# Shaping a minibinder against a DUF7716 protein

A glutamate on a strand of the target, a DUF7716 domain-containing protein from Sorangium cellulosum, offers a binder both a negative charge and hydrogen-bonding partners. Nearby helices and loops mix hydrophobic side chains with more acidic ones. All structures and outcomes here are computed, not measured, and come from assessing the interfaces of predicted complexes.

Target sequence: MAKLLDLITNIDQLDREDVICAKPEWHPDSEARVFRLTEDCRVPDEATSLGYKYFLEVDIIRQVLEEFRSRPDASINEKCERIIHYATYDA

Starting minibinder, 87 residues: QQEVEAEVLEEFIEAGVRKFRLSVDGEEFIATRLNGKLVFQRRTDENGDIVRRVPADLETDDTVTFTYKNKNGKTITVTIPKSDLER

Computed backbone of the complex, before any changes:
């Protein structure tokens, strides 16, 4: 099973048109999966039925990660926690 | 390629974050800032099920622009004067 941390680590390999959904409560080891939004831009029922909740678009995660260009020594866990914080409080 | 202007419906604060509610081509968006750059969120229903967040494509001194695909797959380009977002 994929973890949220693993998907974020490999974010450059994901399709910008996709969304990440993750099982709450959100933390770096949360079970997470990539989904394509439906044509009317909703999370597919498949994700919801499996207990996944909408987390963030791939494109948005990449934008959050841009803040770390000035901090090249930041760990992947720090990046992941920042993304989770954005999804939880600022989104 | 279609260009549309946004109408600012409301400015509000939610959990300490300043947000703008926009009308764009009959759809509602929420604009907020992420690390100084605008991000736009579209909601598709009143239950809070989202659906799309897009970062701004271009921000100049006077305007911000983003693009999205509507439910028909058509690319819509939205340009907003920054003065509309500075209340």
């Amino acid at each position: 099973m994929a973890k949220l941390l693993d998907l974020i680590t490999n974010i450059d390999q994901l399709d910008r048109e996709d969304v990440i959904c993750a099982k709450p409560e959100w933390h770096p080891d949360s079970e997470a999966r990539v989904f394509r939004l439906t044509e009317d831009c909703r999370v597919p029922d498949e994700a919801t039925s499996l207990g996944y909740k909408y987390f963030l678009e791939v494109d948005i995660i990449r934008q959050v990660l841009e803040e770390f260009r000035s901090r090249p020594d930041a760990s992947i866990n720090e990046k992941c926690e920042r993304i989770i914080h954005y999804a939880t409080y600022d989104a | 390629q279609q260009e549309v202007e946004a109408e600012v419906l409301e400015e509000f604060i939610e959990a300490g974050v300043r947000k703008f509610r926009l009308s764009v081509d009959g759809e509602e968006f929420i604009a907020t800032r992420l690390n100084g750059k605008l991000v736009f969120q579209r909601r598709t229903d009143e239950n809070g099920d989202i659906v799309r967040r897009v970062p701004a494509d271009l921000e100049t001194d006077d305007t911000v622009t983003f693009t999205y695909k509507n439910k028909n797959g058509k690319t819509i380009t939205v340009t907003i004067p920054k003065s509309d977002l500075e209340r």

That glutamate is target Glu57, which the binder initially holds through Arg53. Binder Leu34, Asn35, Lys37, Val39 and Pro55 lie along the target helix spanning Asp59 to Glu67. Below, residues belong to the binder unless assigned to the target. Each mutant is made from, and compared with, the incumbent, the best design so far.

## 1. What does Asn35Leu do?

Asn35Leu is computed to be strongly unfavorable. In the incumbent, this loop asparagine rests against target Glu67, whereas the mutant cannot be placed reliably on the target. Leucine is similar in size, but its side chain cannot form hydrogen bonds, so it probably makes a poor neighbor for the carboxylate.

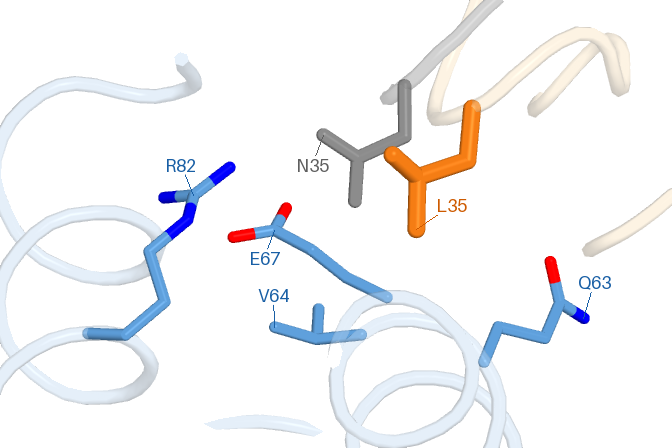
Asn35Leu is shown with the old side chain in gray, the new one in orange, and target Gln63, Val64, Glu67 and Arg82 in blue. Here and below, any dashes link polar atoms that lie close in one sampled model; the text goes by what most predictions agree on, which may be fewer bonds.

## 2. How does Val17Ala fare?

Val17Ala scores below the incumbent. Val17, on strand 3, only grazes target Asp90, yet with alanine the binding arrangement becomes uncertain. So faint a contact explains little. Valine suits strands better than alanine does, so the cost may lie within the binder's own sheet.

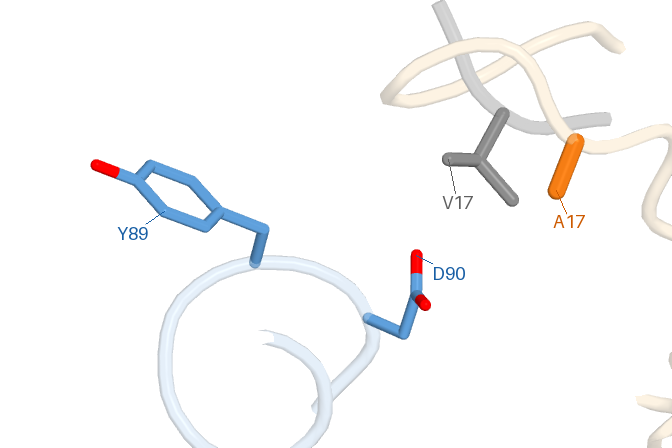
Val17Ala appears beside target Tyr89 and Asp90.

## 3. What about Val17Phe at the same position?

Val17Phe is predicted to be highly deleterious. The light touch on target Asp90 gives way to a complex with no dependable geometry. Since both a smaller and a larger side chain lose ground, valine's compact, branched shape may be what fits here.

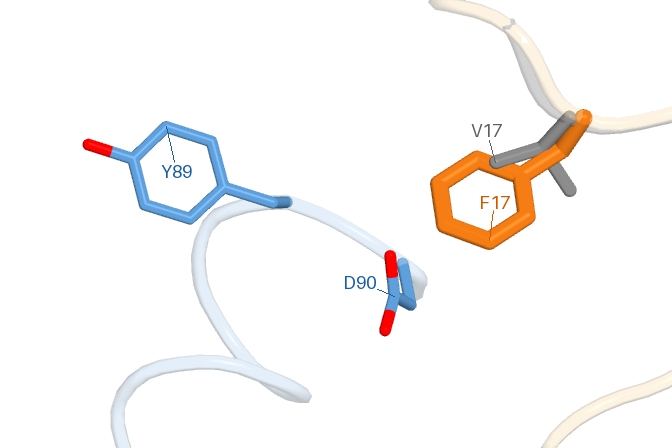
Val17Phe is laid onto the earlier design's pose, near target Tyr89 and Asp90.

## 4. What follows from Val39Trp with Arg53Leu?

The pair is heavily disfavored by the calculation. Val39, on strand 5, and Arg53, on strand 6, both lean on target Ile60. The arginine also hydrogen-bonds to target Tyr54 and holds target Glu57 by a salt bridge and a backbone hydrogen bond. No convincing complex emerges for the mutant. Crowding by tryptophan, loss of arginine's polar contacts, or both could be responsible.

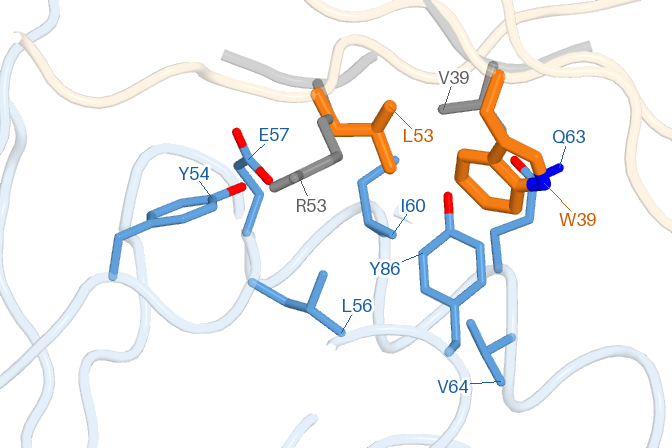
Val39Trp and Arg53Leu are overlaid on the earlier pose, among target residues including Tyr54, Glu57 and Ile60.

## 5. How does Arg52His compare?

Arg52His is predicted to be neutral and is not kept. Arg52, on strand 6, merely brushes target Glu17, Leu37 and Glu57. Histidine settles more closely against the latter two, but binder Ile50 loses its contact with target Tyr54. The gain and loss may cancel.

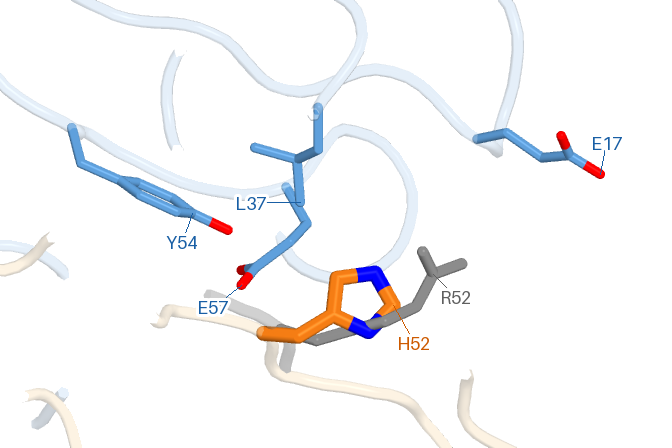
Arg52His is drawn with target Glu17, Leu37, Tyr54 and Glu57.

## 6. What happens when Asn35Leu comes with Lys71Gln?

This mutant scores far below the incumbent. The original loop residues meet two target acids, Asn35 lying against Glu67 and Lys71 just reaching Asp40, and without them the binder has no clear placement. Asn35Leu has a similar effect alone, so Lys71Gln offers no evident rescue.

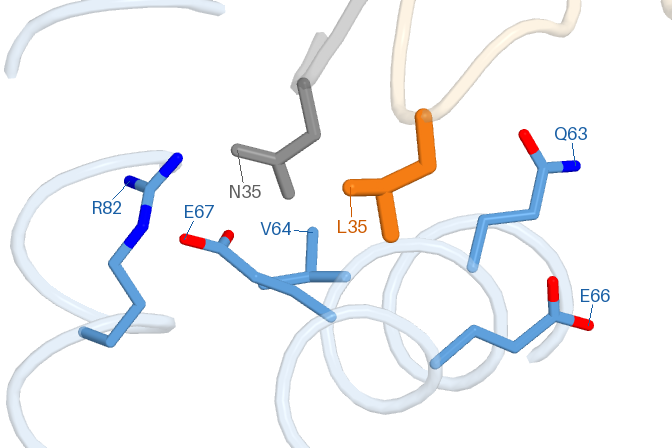
Asn35Leu is seen with target Gln63, Val64, Glu66, Glu67 and Arg82.

## 7. What is the effect of Lys19Tyr?

Lys19Tyr is computed to be unfavorable. Lys19, on strand 3, sits at the fringe of target Asp90 and Ala91, and the tyrosine version docks unreliably. A flexible, positive side chain plausibly suits this acidic end of the target chain better than a neutral ring.

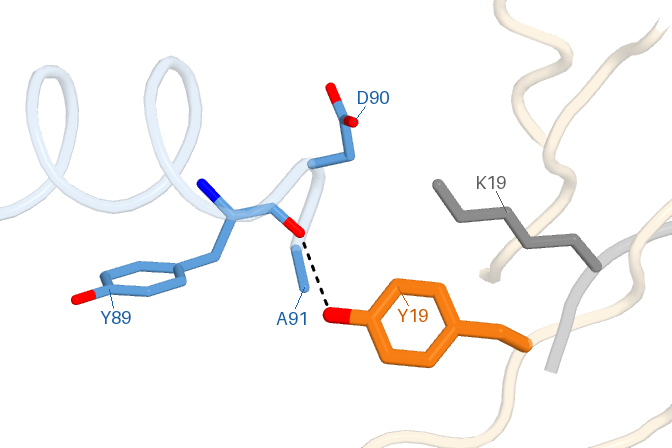
Lys19Tyr appears near target Tyr89, Asp90 and Ala91.

## 8. How does the charge reversal Arg52Glu turn out?

Arg52Glu is predicted to be severely damaging. Arginine's slight contacts include target Glu17 and Glu57, and with glutamate no trustworthy pose is found. Because histidine is tolerated here, repulsion between acids is a likelier cause than a need for arginine itself.

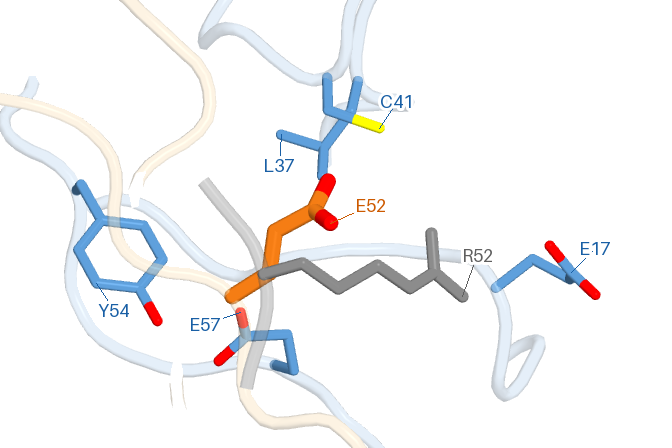
Arg52Glu is laid onto the earlier pose, with target Glu17, Leu37, Cys41, Tyr54 and Glu57.

## 9. What do Leu38Ile and Gln41Lys do together?

The pair is predicted to be beneficial, and this mutant becomes the incumbent. Both positions lie on strand 5. Gln41 hardly reaches target Ala91, but lysine lies against target Asp90 and forms a salt bridge with it. Position 38 has no stable target contact before or after. The new charge pair is a plausible explanation, although neither replacement is tested alone.

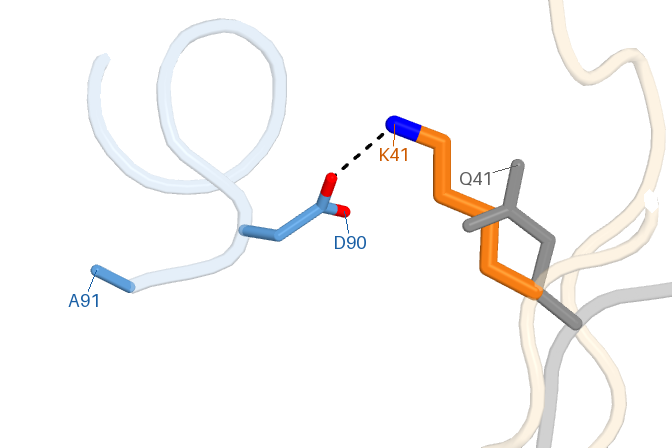
Gln41Lys is shown beside target Asp90 and Ala91.

## 10. Where does Lys41Gln with Arg52Ile land?

It lands in strongly unfavorable territory in the calculation. Glutamine removes the charge that pairs with target Asp90, while isoleucine replaces an arginine now resting on target Cys41. The resulting complex is too uncertain to read. Losing the salt bridge probably contributes, but the two effects cannot be separated.

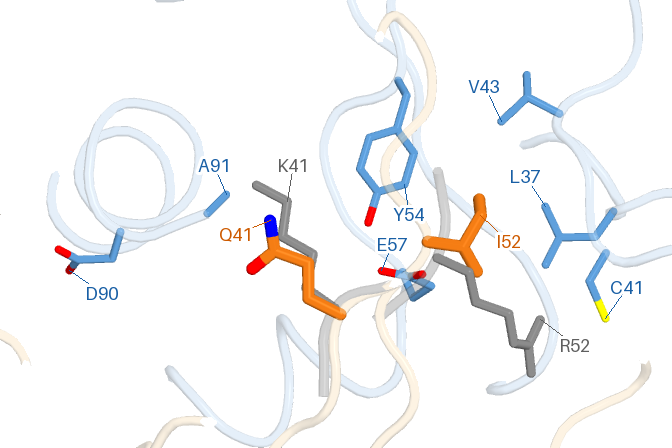
Lys41Gln and Arg52Ile are drawn with target residues including Leu37, Cys41, Glu57 and Asp90.

## 11. How do Thr44Val and Val54Ile fare?

The mutant scores above the incumbent, and both replacements are carried forward. Loop residue Thr44 skims target Arg42, but neither new side chain makes a lasting target contact. Elsewhere, Lys37 comes to rest on target Gln63, and Arg53 gains a hydrogen bond to the backbone of target Ala87. The benefit seems indirect, perhaps a small shift in how the sheet sits.

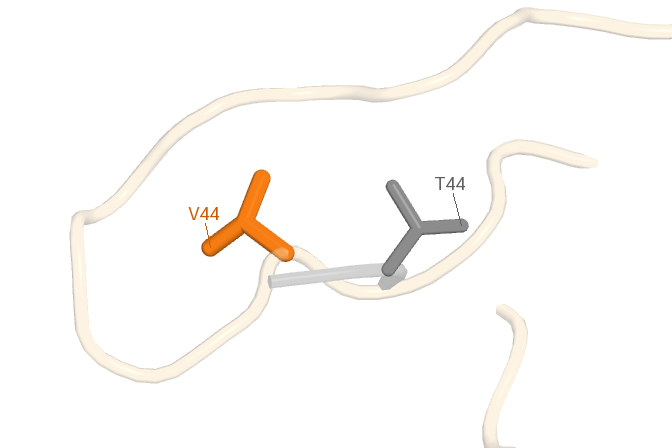
Thr44Val is shown with the old binder laid onto the new pose and no target residue close enough to draw.

## 12. What does Ala15Gly change?

Ala15Gly is disfavored by the calculation. The loop alanine sits against target Tyr89, whereas glycine only grazes target Ala91. Lys19 also loses contact with target Asp90, and Arg53 loses its bond to the backbone of target Ala87. Removing the methyl group likely costs packing against the tyrosine and loosens the loop.

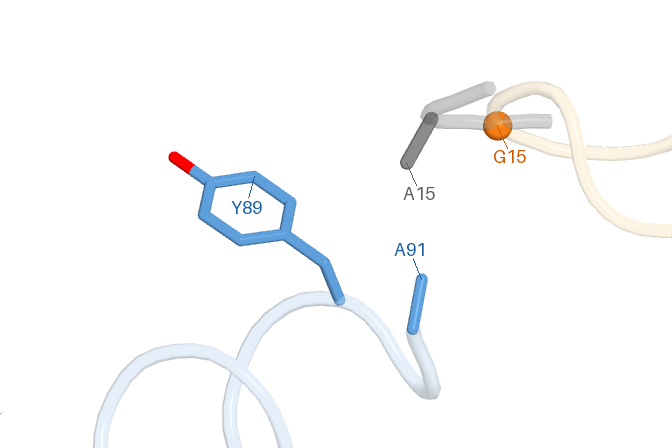
Ala15Gly appears with target Tyr89 and Ala91.

## 13. What comes of Leu34Gly plus Asp45Ser?

The combination is predicted to be highly deleterious. Leu34, on strand 4, nestles among target Gln63, Val64 and Tyr86, with its backbone bonded to that glutamine, while loop residue Asp45 scarcely meets target Arg42. The mutant has no well-defined placement. Stripping away leucine's hydrophobic packing is the likelier cause, though it is not isolated.

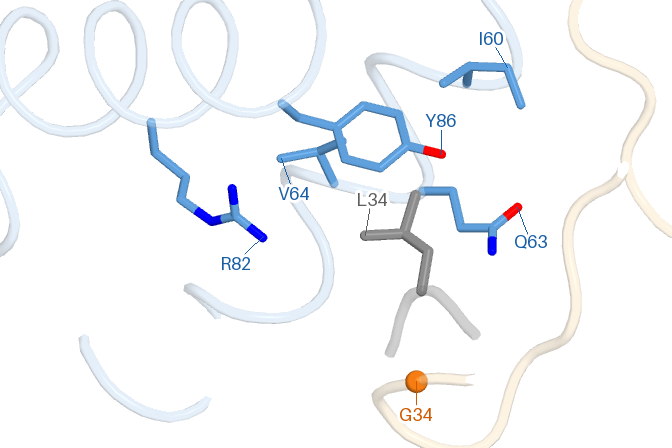
Leu34Gly is overlaid on the earlier pose, with target Ile60, Gln63, Val64, Arg82 and Tyr86.

## 14. What is the effect of Pro55Leu?

Pro55Leu is predicted to be advantageous and joins the incumbent. On strand 6, proline contacts only target Ile60 at this stage, while leucine spans target Asp59, Ile60 and Gln63. Asn35 gains hydrogen bonds to target Gln63 and Glu67, although Arg53 slips away from target Tyr86. Leucine appears to cover more of the helix, and removing proline may also relax the strand.

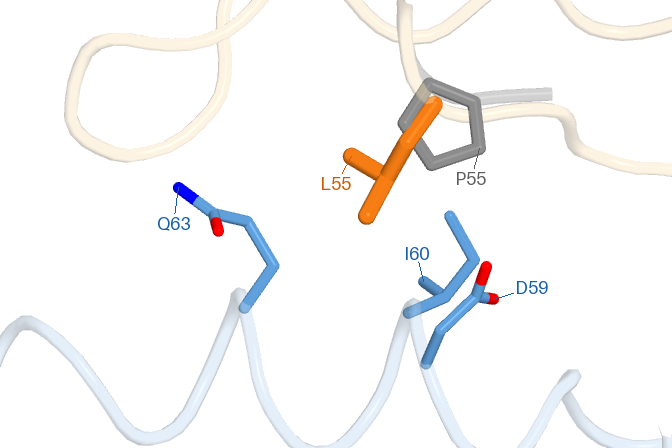
Pro55Leu is seen against target Asp59, Ile60 and Gln63.

## 15. How do Arg52Tyr and Leu55Glu compare?

Together they score far below the incumbent. There, Arg52 touches target Leu37 and bonds to the backbone of target Cys41, while Leu55 covers the helix. The mutant yields no credible docking. Glutamate would put a negative charge beside target Asp59 and hydrophobic Ile60, a likely mismatch, but the tyrosine may also contribute.

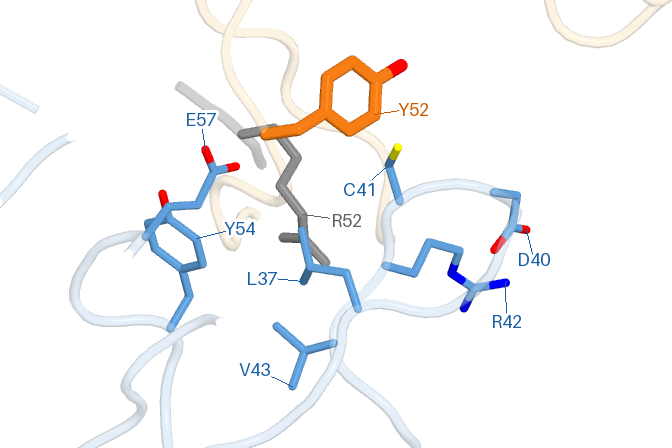
Arg52Tyr is drawn among target residues including Leu37, Cys41, Tyr54 and Glu57.

## 16. What happens with Lys41Gln and Arg53Trp?

The pair is computed to be very unfavorable. In the incumbent, Lys41 and Arg53 both form salt bridges with target Asp90, and Arg53 also hydrogen-bonds to target Tyr54 and the backbone of target Ala87. All these links disappear, as does the bond from Asn35 to target Glu67. Tryptophan keeps the backbone bond to target Glu57 and lies on target Ile60 and Ala91, but such packing apparently cannot replace the polar network.

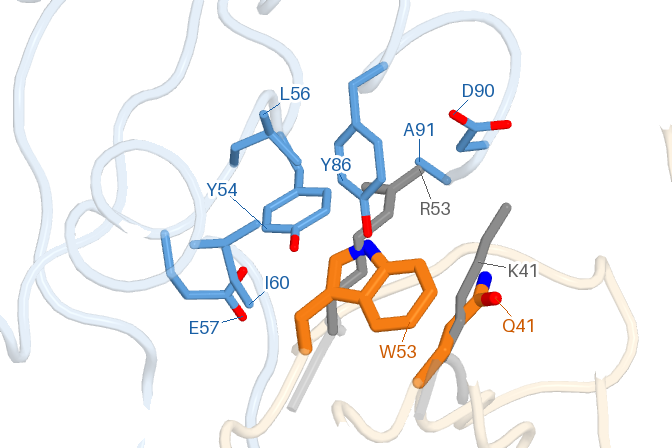
Lys41Gln and Arg53Trp appear with target residues including Tyr54, Glu57, Ile60, Asp90 and Ala91.

## 17. What do Asn35Phe and Arg53Met do?

They are predicted to be severely damaging. Both new residues keep their own backbone hydrogen bonds, with phenylalanine lying on target Glu67 and methionine on target Ile60, Tyr86 and Ala91. Their side chains form no hydrogen bonds, however, and both salt bridges to target Asp90 vanish. A new bridge from Arg52 to target Glu57 does not compensate. Again, hydrophobic contact seems a poor substitute for polar pairing, though each position's share is unknown.

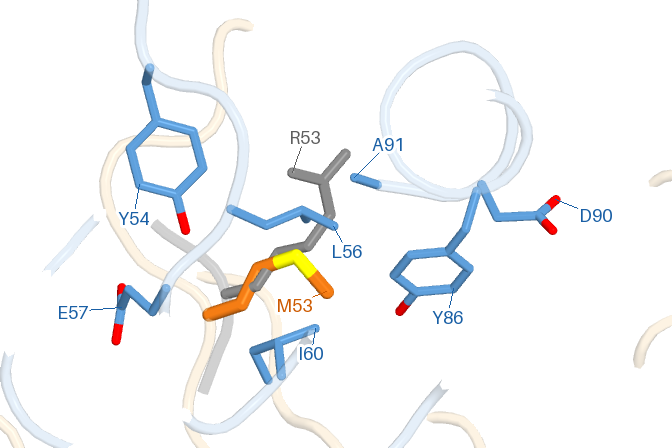
Arg53Met is shown among target residues including Glu57, Ile60, Tyr86, Asp90 and Ala91.

## 18. How does Thr32Lys with Ile54Phe turn out?

The pair is predicted to be neutral, so the incumbent stays. On strand 4, Thr32 only brushes target Tyr86 and Asp90, whereas lysine hydrogen-bonds to both and forms a salt bridge with the aspartate. Position 54 remains at the edge of target Ile60. Lys19 also gains a bridge to target Asp90, but binder Glu14 now sits close to that like charge, and Lys19, Asn35 and Arg53 each lose a hydrogen bond. These changes may offset one another.

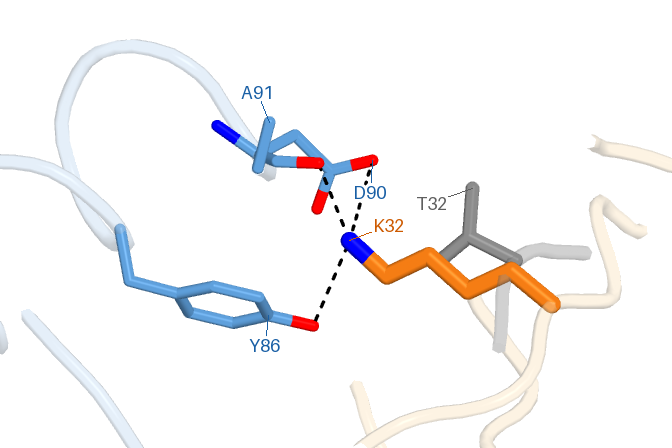
Thr32Lys is drawn beside target Tyr86, Asp90 and Ala91.

## 19. What does Arg52Ala do?

Arg52Ala is predicted to be tolerated, with no real change, and is not adopted. Arginine's contacts with target Leu37 and Cys41 go, but the alanine backbone bonds to target Glu57, and Val51 takes up contact with target Leu37. This suggests that the long side chain is dispensable.

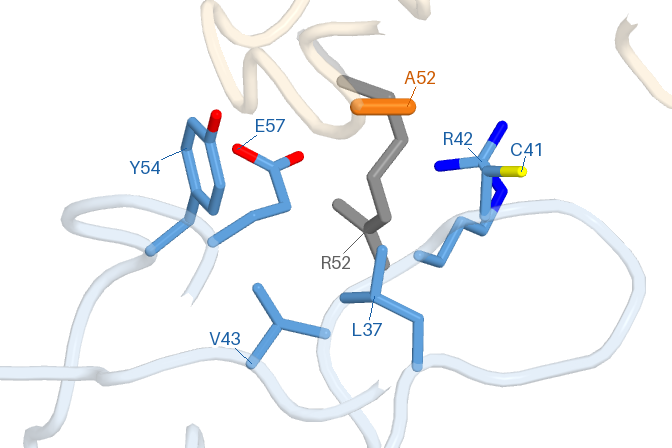
Arg52Ala appears with target residues including Leu37, Cys41, Tyr54 and Glu57.

## The resulting design

The best design overall is mutant 14, which carries Leu38Ile, Gln41Lys, Thr44Val, Val54Ile and Pro55Leu. It scores far above the starting design, and its interface is predicted with confidence.

Final sequence: QQEVEAEVLEEFIEAGVRKFRLSVDGEEFIATRLNGKIVFKRRVDENGDIVRRILADLETDDTVTFTYKNKNGKTITVTIPKSDLER

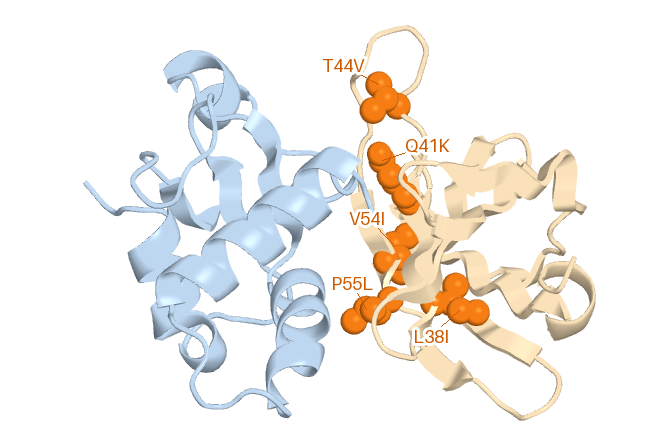
The whole final complex shows the target in pale blue and the binder in pale orange, with side chains that differ from the start as orange spheres.

## What this target wants from a binder

The predictions favor positive side chains facing target Asp90, supplied here by Lys41 and Arg53. Arginine at 53 also links target Tyr54 and Ala87, while its backbone holds target Glu57. Nearby, lysine is preferred to tyrosine at 19, but a further lysine at 32, tried alongside Ile54Phe, brings no net gain.

Along the target helix bearing Ile60, Gln63 and Val64, the favored design offers aliphatic packing from Leu34, Val39 and Leu55, with polar Asn35 hydrogen-bonding beside target Glu67. Near the target's C-terminus, the calculations prefer compact Ala15 and Val17 to the alternatives tried. Position 52 accepts arginine, histidine or alanine.

The predictions argue against glutamate at 52, a hydrophobic side chain at 35, and glycine at 15. Glycine at 34, tryptophan at 39, a return to glutamine at 41, hydrophobic residues at 53 and glutamate at 55 also look best avoided, although that evidence comes only from paired replacements.